# Reshaping an antibody interface against a carboxypeptidase regulatory-like domain-containing protein

The starting design is an antibody Fv that sits across strands and loops of its target, a carboxypeptidase regulatory-like domain-containing protein. All structures and binding outcomes here are computed predictions, not measurements.

Target: MSVWAAGDAPHVLTFDAPSLSLVVEVFPLGPRRRILGQLTVPRRVCLEVRHAEGVRTVLTDDLGRFTVADLPSGLLGFVAYTAAGRRAATHWSAI

Starting design: VH: QVQLQQPGAELVKPGASVRLSCKASGYTSTSYFMYWVRQRPGQGLQSIGGILTRNGYMNFNERFKTKATLTVDKSSSIAYLQLNSLTSEDSAVYYCTRVDNDDDDEEPEYWGQGTLVTVSA VL: DIQMTQTTSSLSASLGDRVTISCRASQDISNNLNWYQQKPDGTVKLLIYYASYLQSGVSSRFSGSGSGTDYSLTIKNLEQEDIATYFCQQEFRAPVTFGGGTKLEIK

This is the structural model for those sequences.
Amino acid sequence: MSVWAAGDAPHVLTFDAPSLSLVVEVFPLGPRRRILGQLTVPRRVCLEVRHAEGVRTVLTDDLGRFTVADLPSGLLGFVAYTAAGRRAATHWSAI
Amino acid sequence: QVQLQQPGAELVKPGASVRLSCKASGYTSTSYFMYWVRQRPGQGLQSIGGILTRNGYMNFNERFKTKATLTVDKSSSIAYLQLNSLTSEDSAVYYCTRVDNDDDDEEPEYWGQGTLVTVSA
Amino acid sequence: DIQMTQTTSSLSASLGDRVTISCRASQDISNNLNWYQQKPDGTVKLLIYYASYLQSGVSSRFSGSGSGTDYSLTIKNLEQEDIATYFCQQEFRAPVTFGGGTKLEIK
């Protein structure tokens, strides 16, 4: 049985939390990942992108879009902060 | 118990600047959002802006961008609001408030008692 | 900026009553709505966050409801200590904005 080549083709994941919902398209680049993200409710937020090697902070644009390059394969999750700093964390999914 | 300590009052002259402090006492999270709100006499609450200490991200009210500067001294757990070029329109109670956000189960929120700033000749 | 409107500026009720305070946002804020109590001495306390979640240490006599643009705070079994002004606040988008407040008086 051949090893399944995770990330051979782009694929789409959905992440959810009480005050945060987003769709992420994952693009495999060898052992690394590039993601394009879109909040389902468009707005500018500060996001923490939590991944196997640590945490990366990004800011969405006013339409809730963001891009993160050079992520490792493994578990991915997100934390957002409201305008008053209240935290929302999604579940984790493999990329 | 965590308390946010603010000076009770500041009397300043028009055109001057003032730096308001907000010091946390008791157990202190290292990741929090510190926010400032003012309340002019007989009026509601008006946000000034806040800073997320984890990464320095600011949610600043653009109406205050030349009036106010926010800073945090993480080593002392003191947040500062600097107000510049004061006029009588700046006379208000200034509250600090903070949400601790290093634990996704519990996010305690604290408010200071407010500093009454009076701008008078 | 998102405008938060509390059309009732004051409300008078009796001890033991149930009251409802309304708040409307100028746009959908997706339940990013908090309720605060400000006592006459100026003390401010969070009661409800994310429209309906009760803050730790707050009496279960308080509850929040609503969605989209329309939100409510309900106080059951009014007590003397409930004399205060109640503010809604959105945290969906910067800058954070507050409603004008509803002053609750006990007759």
């Amino acid at each position: 049985m051949s090893v399944w080549a995770a990330g051979d083709a782009p694929h789409v994941l959905t992440f959810d939390a009480p005050s945060l919902s987003l769709v992420v398209e994952v693009f495999p680049l060898g052992p690394r990942r590039r993601i394009l993200g879109q909040l389902t409710v468009p707005r500018r937020v500060c996001l923490e992108v939590r991944h196997a090697e640590g945490v990366r902070t990004v800011l969405t644009d006013d339409l809730g879009r963001f891009t993160v390059a050079d992520l490792p394969s493994g578990l991915l999750g997100f934390v957002a902060y409201t305008a008053a700093g209240r935290r929302a964390a999604t579940h984790w999914s493999a990329i | 118990q965590v308390q946010l300590q603010q000076p009770g009052a500041e009397l300043v002259k028009p055109g001057a600047s003032v730096r308001l402090s907000c010091k946390a006492s008791g157990y202190t999270s290292t990741s929090y959002f510190m926010y400032w709100v003012r309340q002019r006499p007989g009026q509601g609450l008006q946000s000034i802006g806040g800073i997320l200490t984890r990464n320095g991200y600011m949610n600043f009210n653009e109406r205050f961008k030349t009036k106010a500067t926010l800073t945090v001294d993480k080593s002392s757990s003191i947040a500062y609001l600097q107000l510049n070029s004061l006029t009588s329109e700046d006379s208000a109670v200034y509250y600090c408030t903070r949400v601790d956000n290093d634990d996704d189960d519990e996010e305690p929120e604290y408010w200071g008692q407010g500093t009454l700033v009076t701008v008078s000749a | 900026d998102i405008q938060m409107t509390q059309t009732t500026s004051s409300l008078s009720a009796s001890l033991g009553d149930r009251v409802t305070i309304s708040c409307r946002a100028s746009q959908d804020i997706s339940n990013n709505l908090n309720w605060y109590q400000q006592k006459p001495d100026g003390t401010v306390k969070l009661l409800i966050y994310y429209a309906s979640y009760l803050q730790s240490g707050v009496s279960s006599r308080f509850s929040g409801s609503g969605s989209g643009t329309d939100y409510s705070l309900t106080i059951k079994n009014l007590e003397q200590e409930d004399i205060a002004t109640y503010f809604c606040q959105q945290e969906f988008r910067a800058p954070v904005t507050f409603g004008g407040g509803t002053k609750l008086e006990i007759k």

Numbering is sequential along each chain. Binder residues are labelled VH or VL; unlabelled residues are the target's. Both CDR3 loops gather around the target's Y81–R87 stretch, offering acidic side chains to R86 and R87. CDR-H2 lies over C46, E48 and L59, while VL also reaches P18, S19 and V41–R43.

## The rim and the central stretch

The VH R54->E / VL Y49->I variant is predicted to bind about as strongly as the start, which is kept. VH E54 trades a salt bridge with E48 for a like-charge encounter, while VL I49 still rests against R86. That bridge seems dispensable.

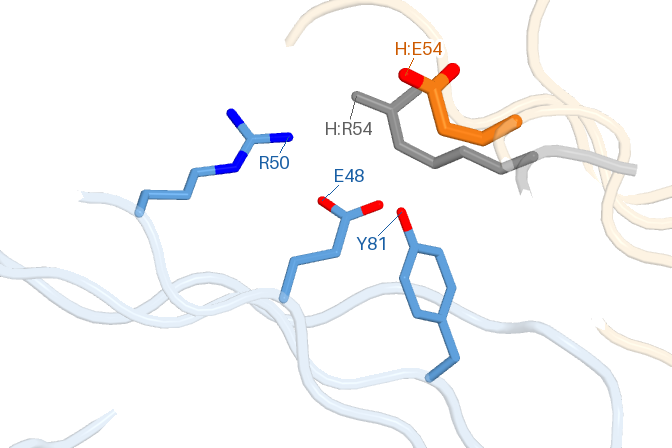
VH R54->E near E48, R50 and Y81, with the old side chain gray, the new orange and target residues blue. These views use one predicted model apiece and draw its polar contacts as dashes; some don't hold up in repeat predictions, and the text doesn't count them.

Following VH N101->H / VL E91->D, the modelled complex is more stable, making this the best design so far. VH H101 preserves contacts with Y81, G85 and R87. The shorter VL D91 keeps its T82 hydrogen bond and settles against A83, while VH E107 takes over its salt bridge to R86. A snugger fit may help, though neither replacement is tested alone.

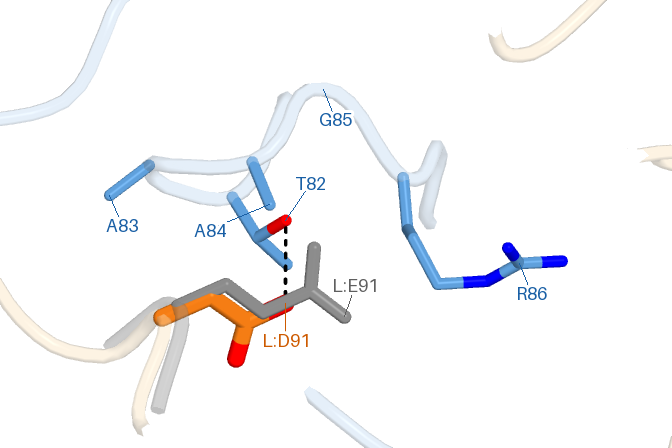
VL E91->D beside target residues T82–R86.

## CDR-H2 and the VL flank

With VH Y57->R / VH N59->T / VL Y49->F in place, the binder is expected to hold the target as before, so these are not retained. VH R57 keeps C46 but loses L59, VH T59 lets go of A83, and VL F49 still meets R86. New VL contacts with P18, S19 and R43 may compensate.

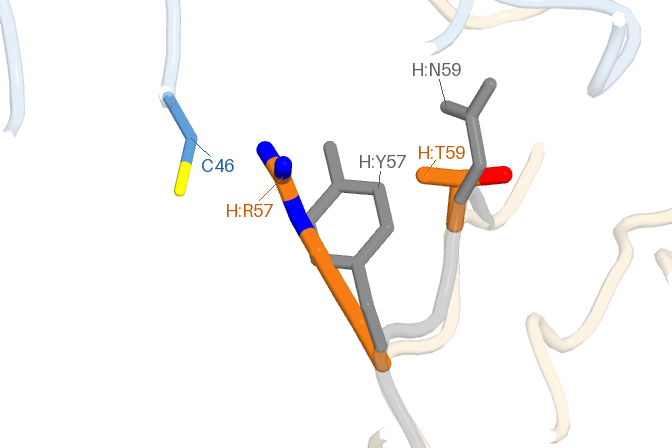
VH Y57->R / VH N59->T near C46, with the old binder laid onto the new pose.

Predicted binding, given VH Y35->G / VL Y49->H, stays about level, and neither is kept. VH Y35 only grazes A83, so glycine has little contact to lose. VL H49 leans on R86 just as tyrosine, isoleucine and phenylalanine do, suggesting a tolerant position.

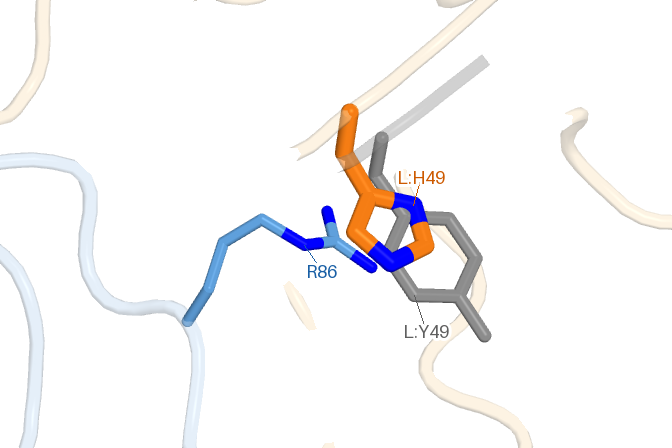
VL Y49->H beside R86.

For VH N55->D / VL N32->K, the direction of predicted binding is sharply downward. Beforehand, VH N55 touches T57 and VL N32 hydrogen-bonds to R43. The variant has no reliable pose, so repulsion between lysine and R43 is only a possibility.

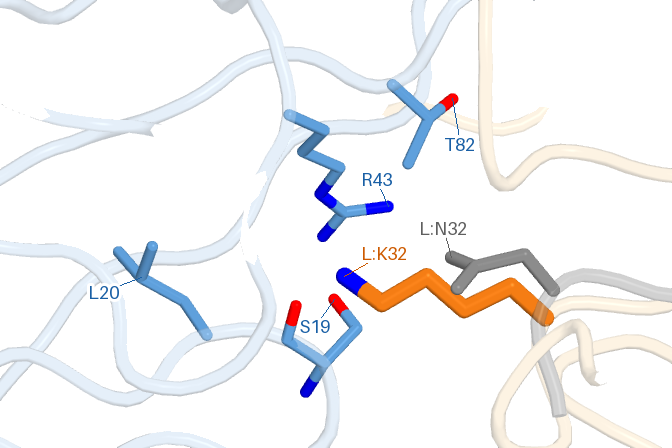
VL N32->K near S19, L20, R43 and T82, laid onto the earlier design's pose.

## CDR-L3 and the residues around A83

For modelled binding, VL Y49->I / VL F92->K is highly detrimental. VL I49, tolerated earlier, still contacts R86, so suspicion falls on VL K92. It keeps V41 but exchanges packing against R43 for a backbone hydrogen bond, bringing positive charge near that arginine. The VH E107 bridge to R86 also disappears.

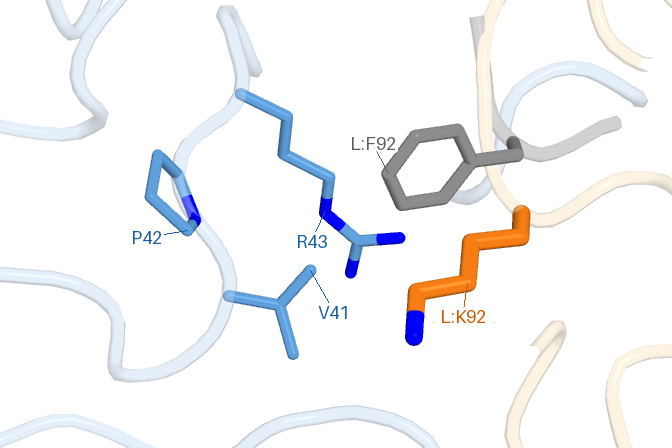
VL F92->K beside V41, P42 and R43.

The VH F33->M / VL R93->V variant is predicted to bind about as strongly as the best design so far, which stands. VH M33 retains G85 but loses A84, and VL position 93 merely brushes the target with either side chain.

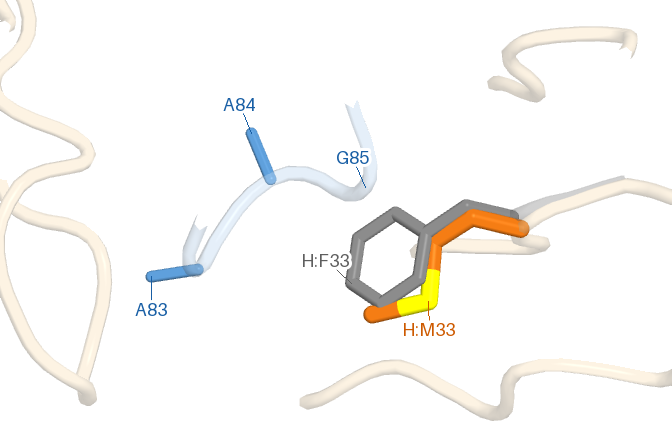
VH F33->M beside A83, A84 and G85.

Following VH Y57->L / VH V99->E / VL D91->H, the computed complex is far less stable and has no dependable pose. The replacements remove a ring from C46 and L59, put charge near A84–R86, and enlarge the side chain fitted against T82–A84. Any could contribute.

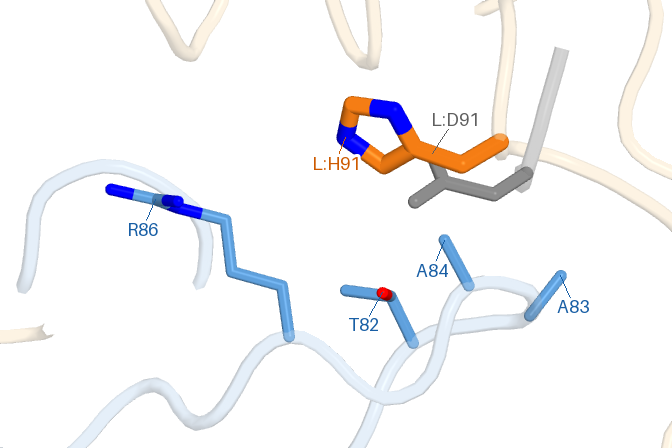
VL D91->H beside T82, A83, A84 and R86.

Once VH R54->G / VL R93->K / VL V96->G is introduced, the binder is modelled to bind much as before, and none carries forward. The E48 salt bridge goes, again suggesting it matters little, and VL K93 remains peripheral. VL G96 surrenders packing on A83 and A84, perhaps offset by new hydrogen bonds from VL D91 to their backbones.

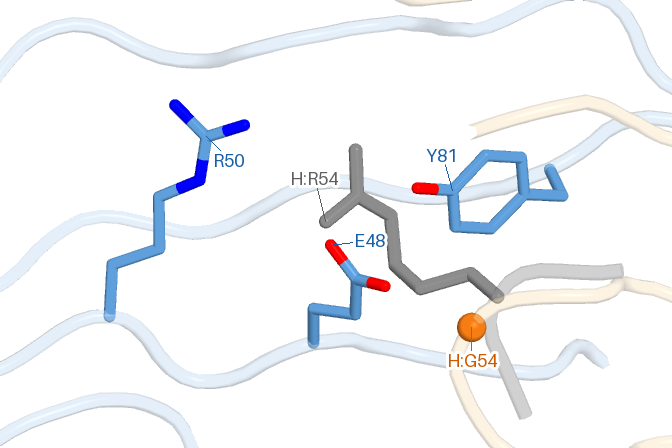
VH R54->G near E48, R50 and Y81.

Expected binding, given VH F33->P / VL Y49->H / VL Y50->N, drops steeply, leaving no trustworthy pose. Since VL H49 is tolerated earlier, likelier causes are proline distorting the VH backbone facing A84 and G85, or loss of the VL Y50 contacts with P18 and S19.

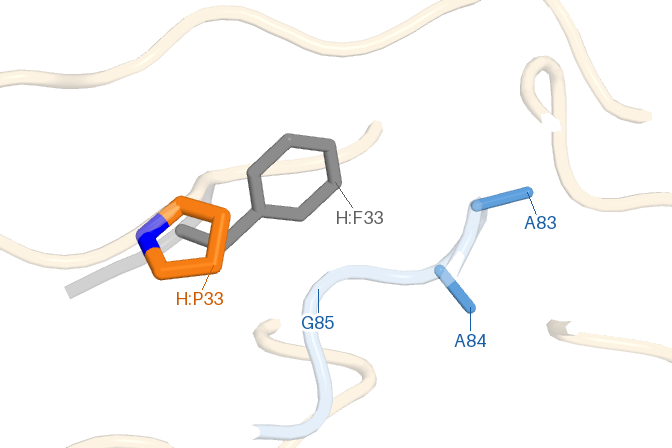
VH F33->P near A83–G85, laid onto the earlier design's pose.

For VH L52->I / VH E107->Y / VL D91->L, predicted binding points strongly downward, with no credible pose. Leucine cannot reproduce the VL D91 side-chain hydrogen bond to T82, tyrosine cannot form a salt bridge with R86, and isoleucine alters the shape facing Y81. Their effects cannot be separated.

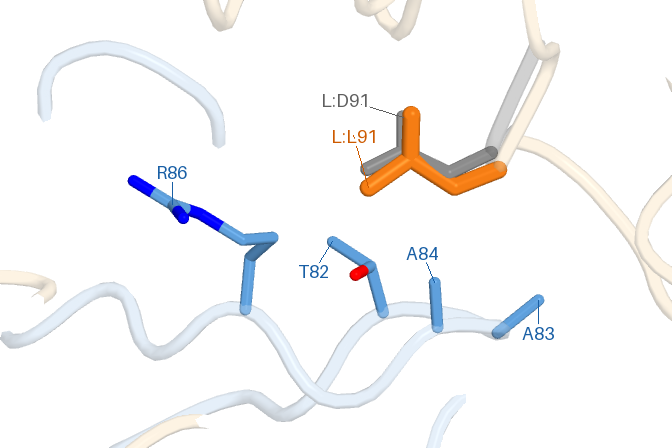
VL D91->L beside T82, A83, A84 and R86.

For computed binding, VH D102->T / VL F92->M / VL V96->T is roughly neutral and is set aside. VH T102 preserves a backbone hydrogen bond to R87, and VL T96 keeps A83 while losing A84. VL M92 loses V41 but, unlike lysine, stays packed against R43, suggesting that an uncharged, hydrophobic side chain suits this spot.

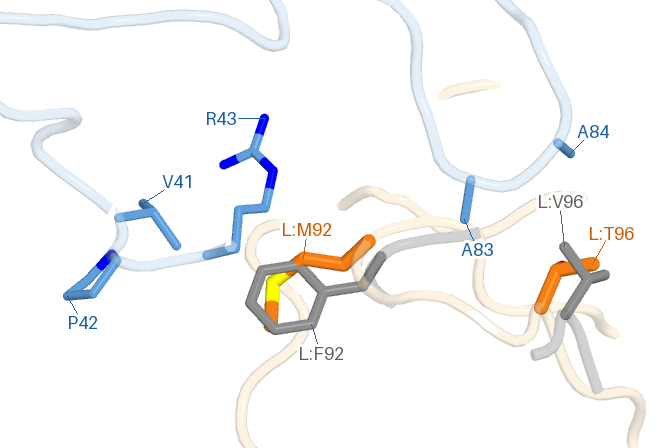
VL F92->M / VL V96->T near V41–R43, A83 and A84.

## The Y81–R87 stretch and its neighbours

The VH L52->Y / VH N59->G / VH H101->N variant is predicted to bind far less strongly. VH Y52 adds a hydrogen bond to Y81, but VH G59 abandons A83 and VH Y57 slips off L59. VH N101 keeps histidine's contacts. An earlier design tolerates similar losses, so contacts alone do not explain this decline.

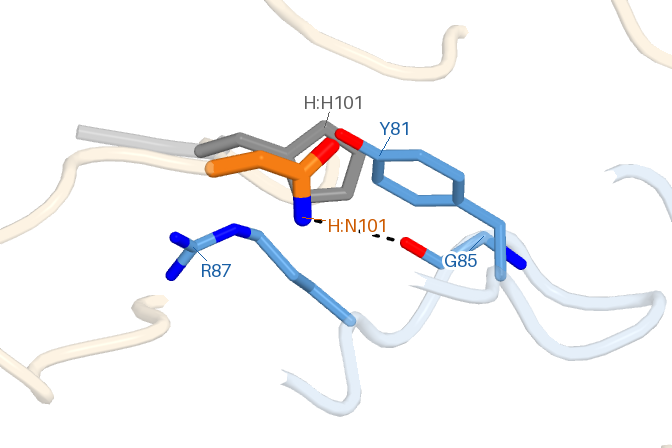
VH H101->N beside Y81, G85 and R87.

Following VH F33->L / VL Y53->F / VL D91->Q, the modelled complex is much less stable. VH L33 still covers A84 and G85, and VL F53 loses only a glancing touch on P18. VL Q91 keeps its hydrogen bonds but lacks aspartate's charge and packing on A83. These differences may matter, though the contact changes look small for such a fall.

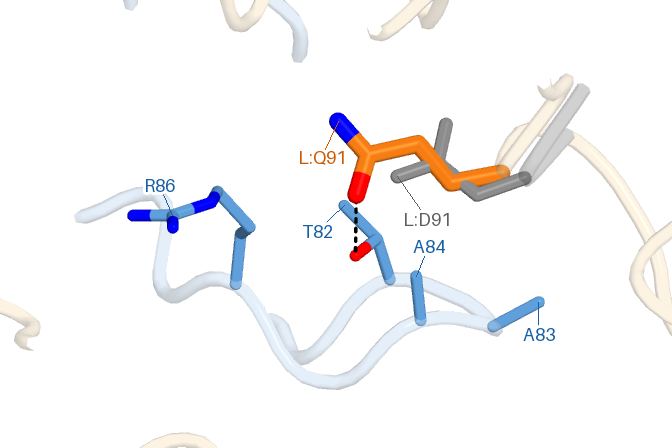
VL D91->Q beside T82, A83, A84 and R86.

Once VH E107->N / VL Y53->R / VL A94->V is introduced, the binder is predicted to bind more tightly, becoming the best design so far. VL R53 lies against P18 and hydrogen-bonds to its backbone. VH N107 gives up the R86 salt bridge but keeps its packing and backbone bonds, while R86 gains VH V99 and VL Q55 as partners. VL V94, like alanine, only skims A83. The gain plausibly arises around P18, R86 or both.

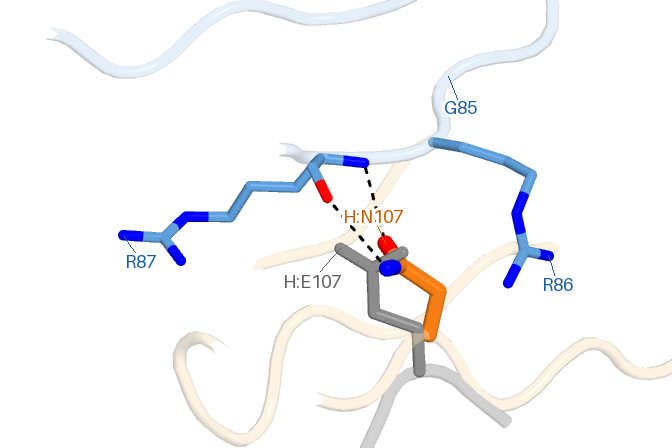
VH E107->N beside G85, R86 and R87.

Computed binding, given VH N55->Y / VH N107->Y / VL D91->T, falls sharply. VH Y55 hydrogen-bonds to E48 instead of T57, and the VH R54 salt bridge disappears. VH Y107 stops packing against R86, while VL T91 loses T82 and its packing on A83. A loosened hold on the central stretch is a plausible cause.

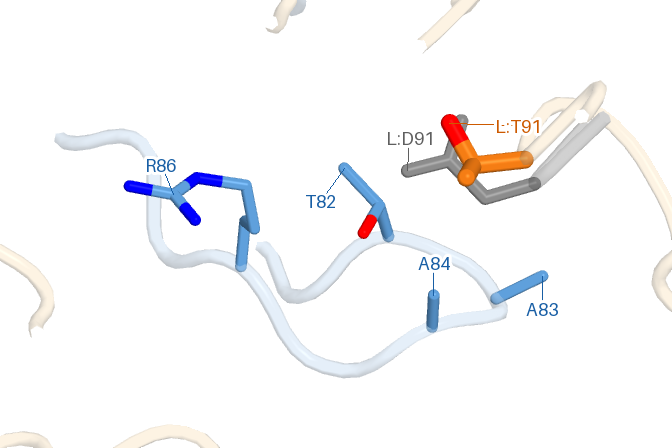
VL D91->T beside T82, A83, A84 and R86.

For VH L52->F / VH N107->E / VL R53->K, the direction of expected binding is downward. VH F52 adds contact with G85, and VH E107 forms salt bridges with R86 and R87. However, VL K53 loses the P18 hydrogen bond and VH V99 stops packing on G85 and R86. Extra charge pairs apparently do not make up for this.

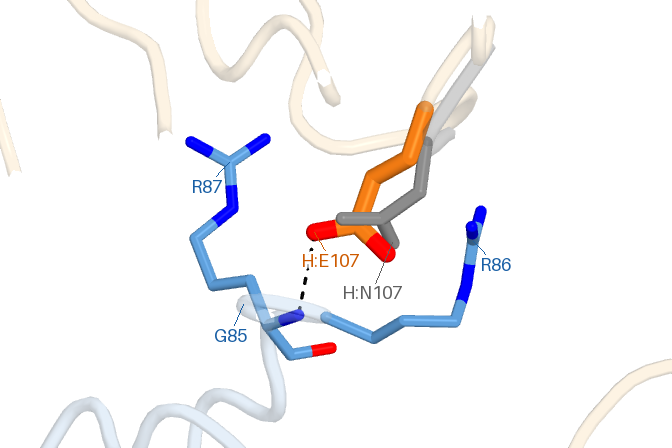
VH N107->E beside G85, R86 and R87.

For predicted binding, VH Y57->I / VH D104->E / VL Y50->G is detrimental. VH E104 gains a salt bridge to R50, but VH I57 loses L59, VL G50 leaves S19, and VL R53 loses its P18 hydrogen bond. Those losses seem to outweigh the bridge.

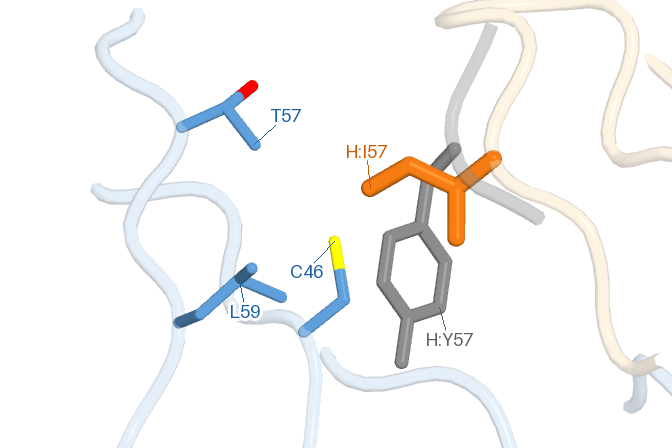
VH Y57->I near C46, T57 and L59.

## The whole interface

The best design overall carries VH N101->H / VH E107->N / VL Y53->R / VL E91->D / VL A94->V. It is predicted to bind far better than the start, with moderate confidence in its modelled interface.

Final design: VH: QVQLQQPGAELVKPGASVRLSCKASGYTSTSYFMYWVRQRPGQGLQSIGGILTRNGYMNFNERFKTKATLTVDKSSSIAYLQLNSLTSEDSAVYYCTRVDHDDDDENPEYWGQGTLVTVSA VL: DIQMTQTTSSLSASLGDRVTISCRASQDISNNLNWYQQKPDGTVKLLIYYASRLQSGVSSRFSGSGSGTDYSLTIKNLEQEDIATYFCQQDFRVPVTFGGGTKLEIK

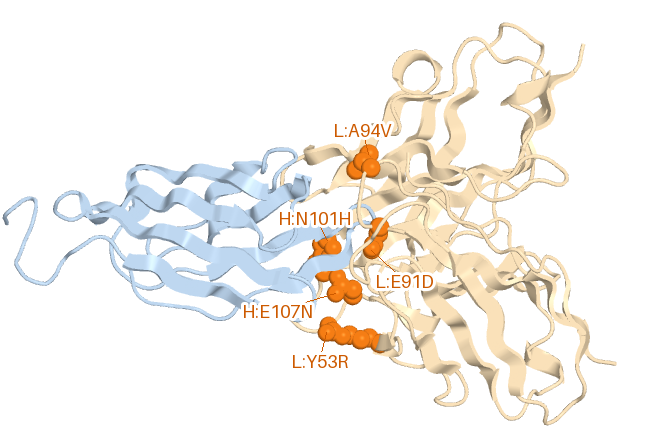
The final complex, with the target pale blue, the binder pale orange and side chains differing from the start as orange spheres.

The predictions favor a close fit along the target's Y81–R87 stretch: short, acidic VL D91 against T82–A84, polar VH H101 and VH N107 bonding to the G85–R87 backbone, and acidic VH E109 pairing with R86. Hydrophobic VH F33, VH L52 and VH V99 pack alongside. Around this centre, they favor VL R53 reaching P18, an uncharged hydrophobic residue at VL 92 against R43, and tyrosines at VH 57 and VL 50. VH 54, VL 93 and VL 96 appear permissive, as does VL 49.

Because replacements come in groups, each preference is an inference. The predictions argue against histidine, leucine, glutamine or threonine at VL 91, lysine beside the target's R43, proline at VH 33, and gaining salt bridges at the expense of packing and backbone hydrogen bonds.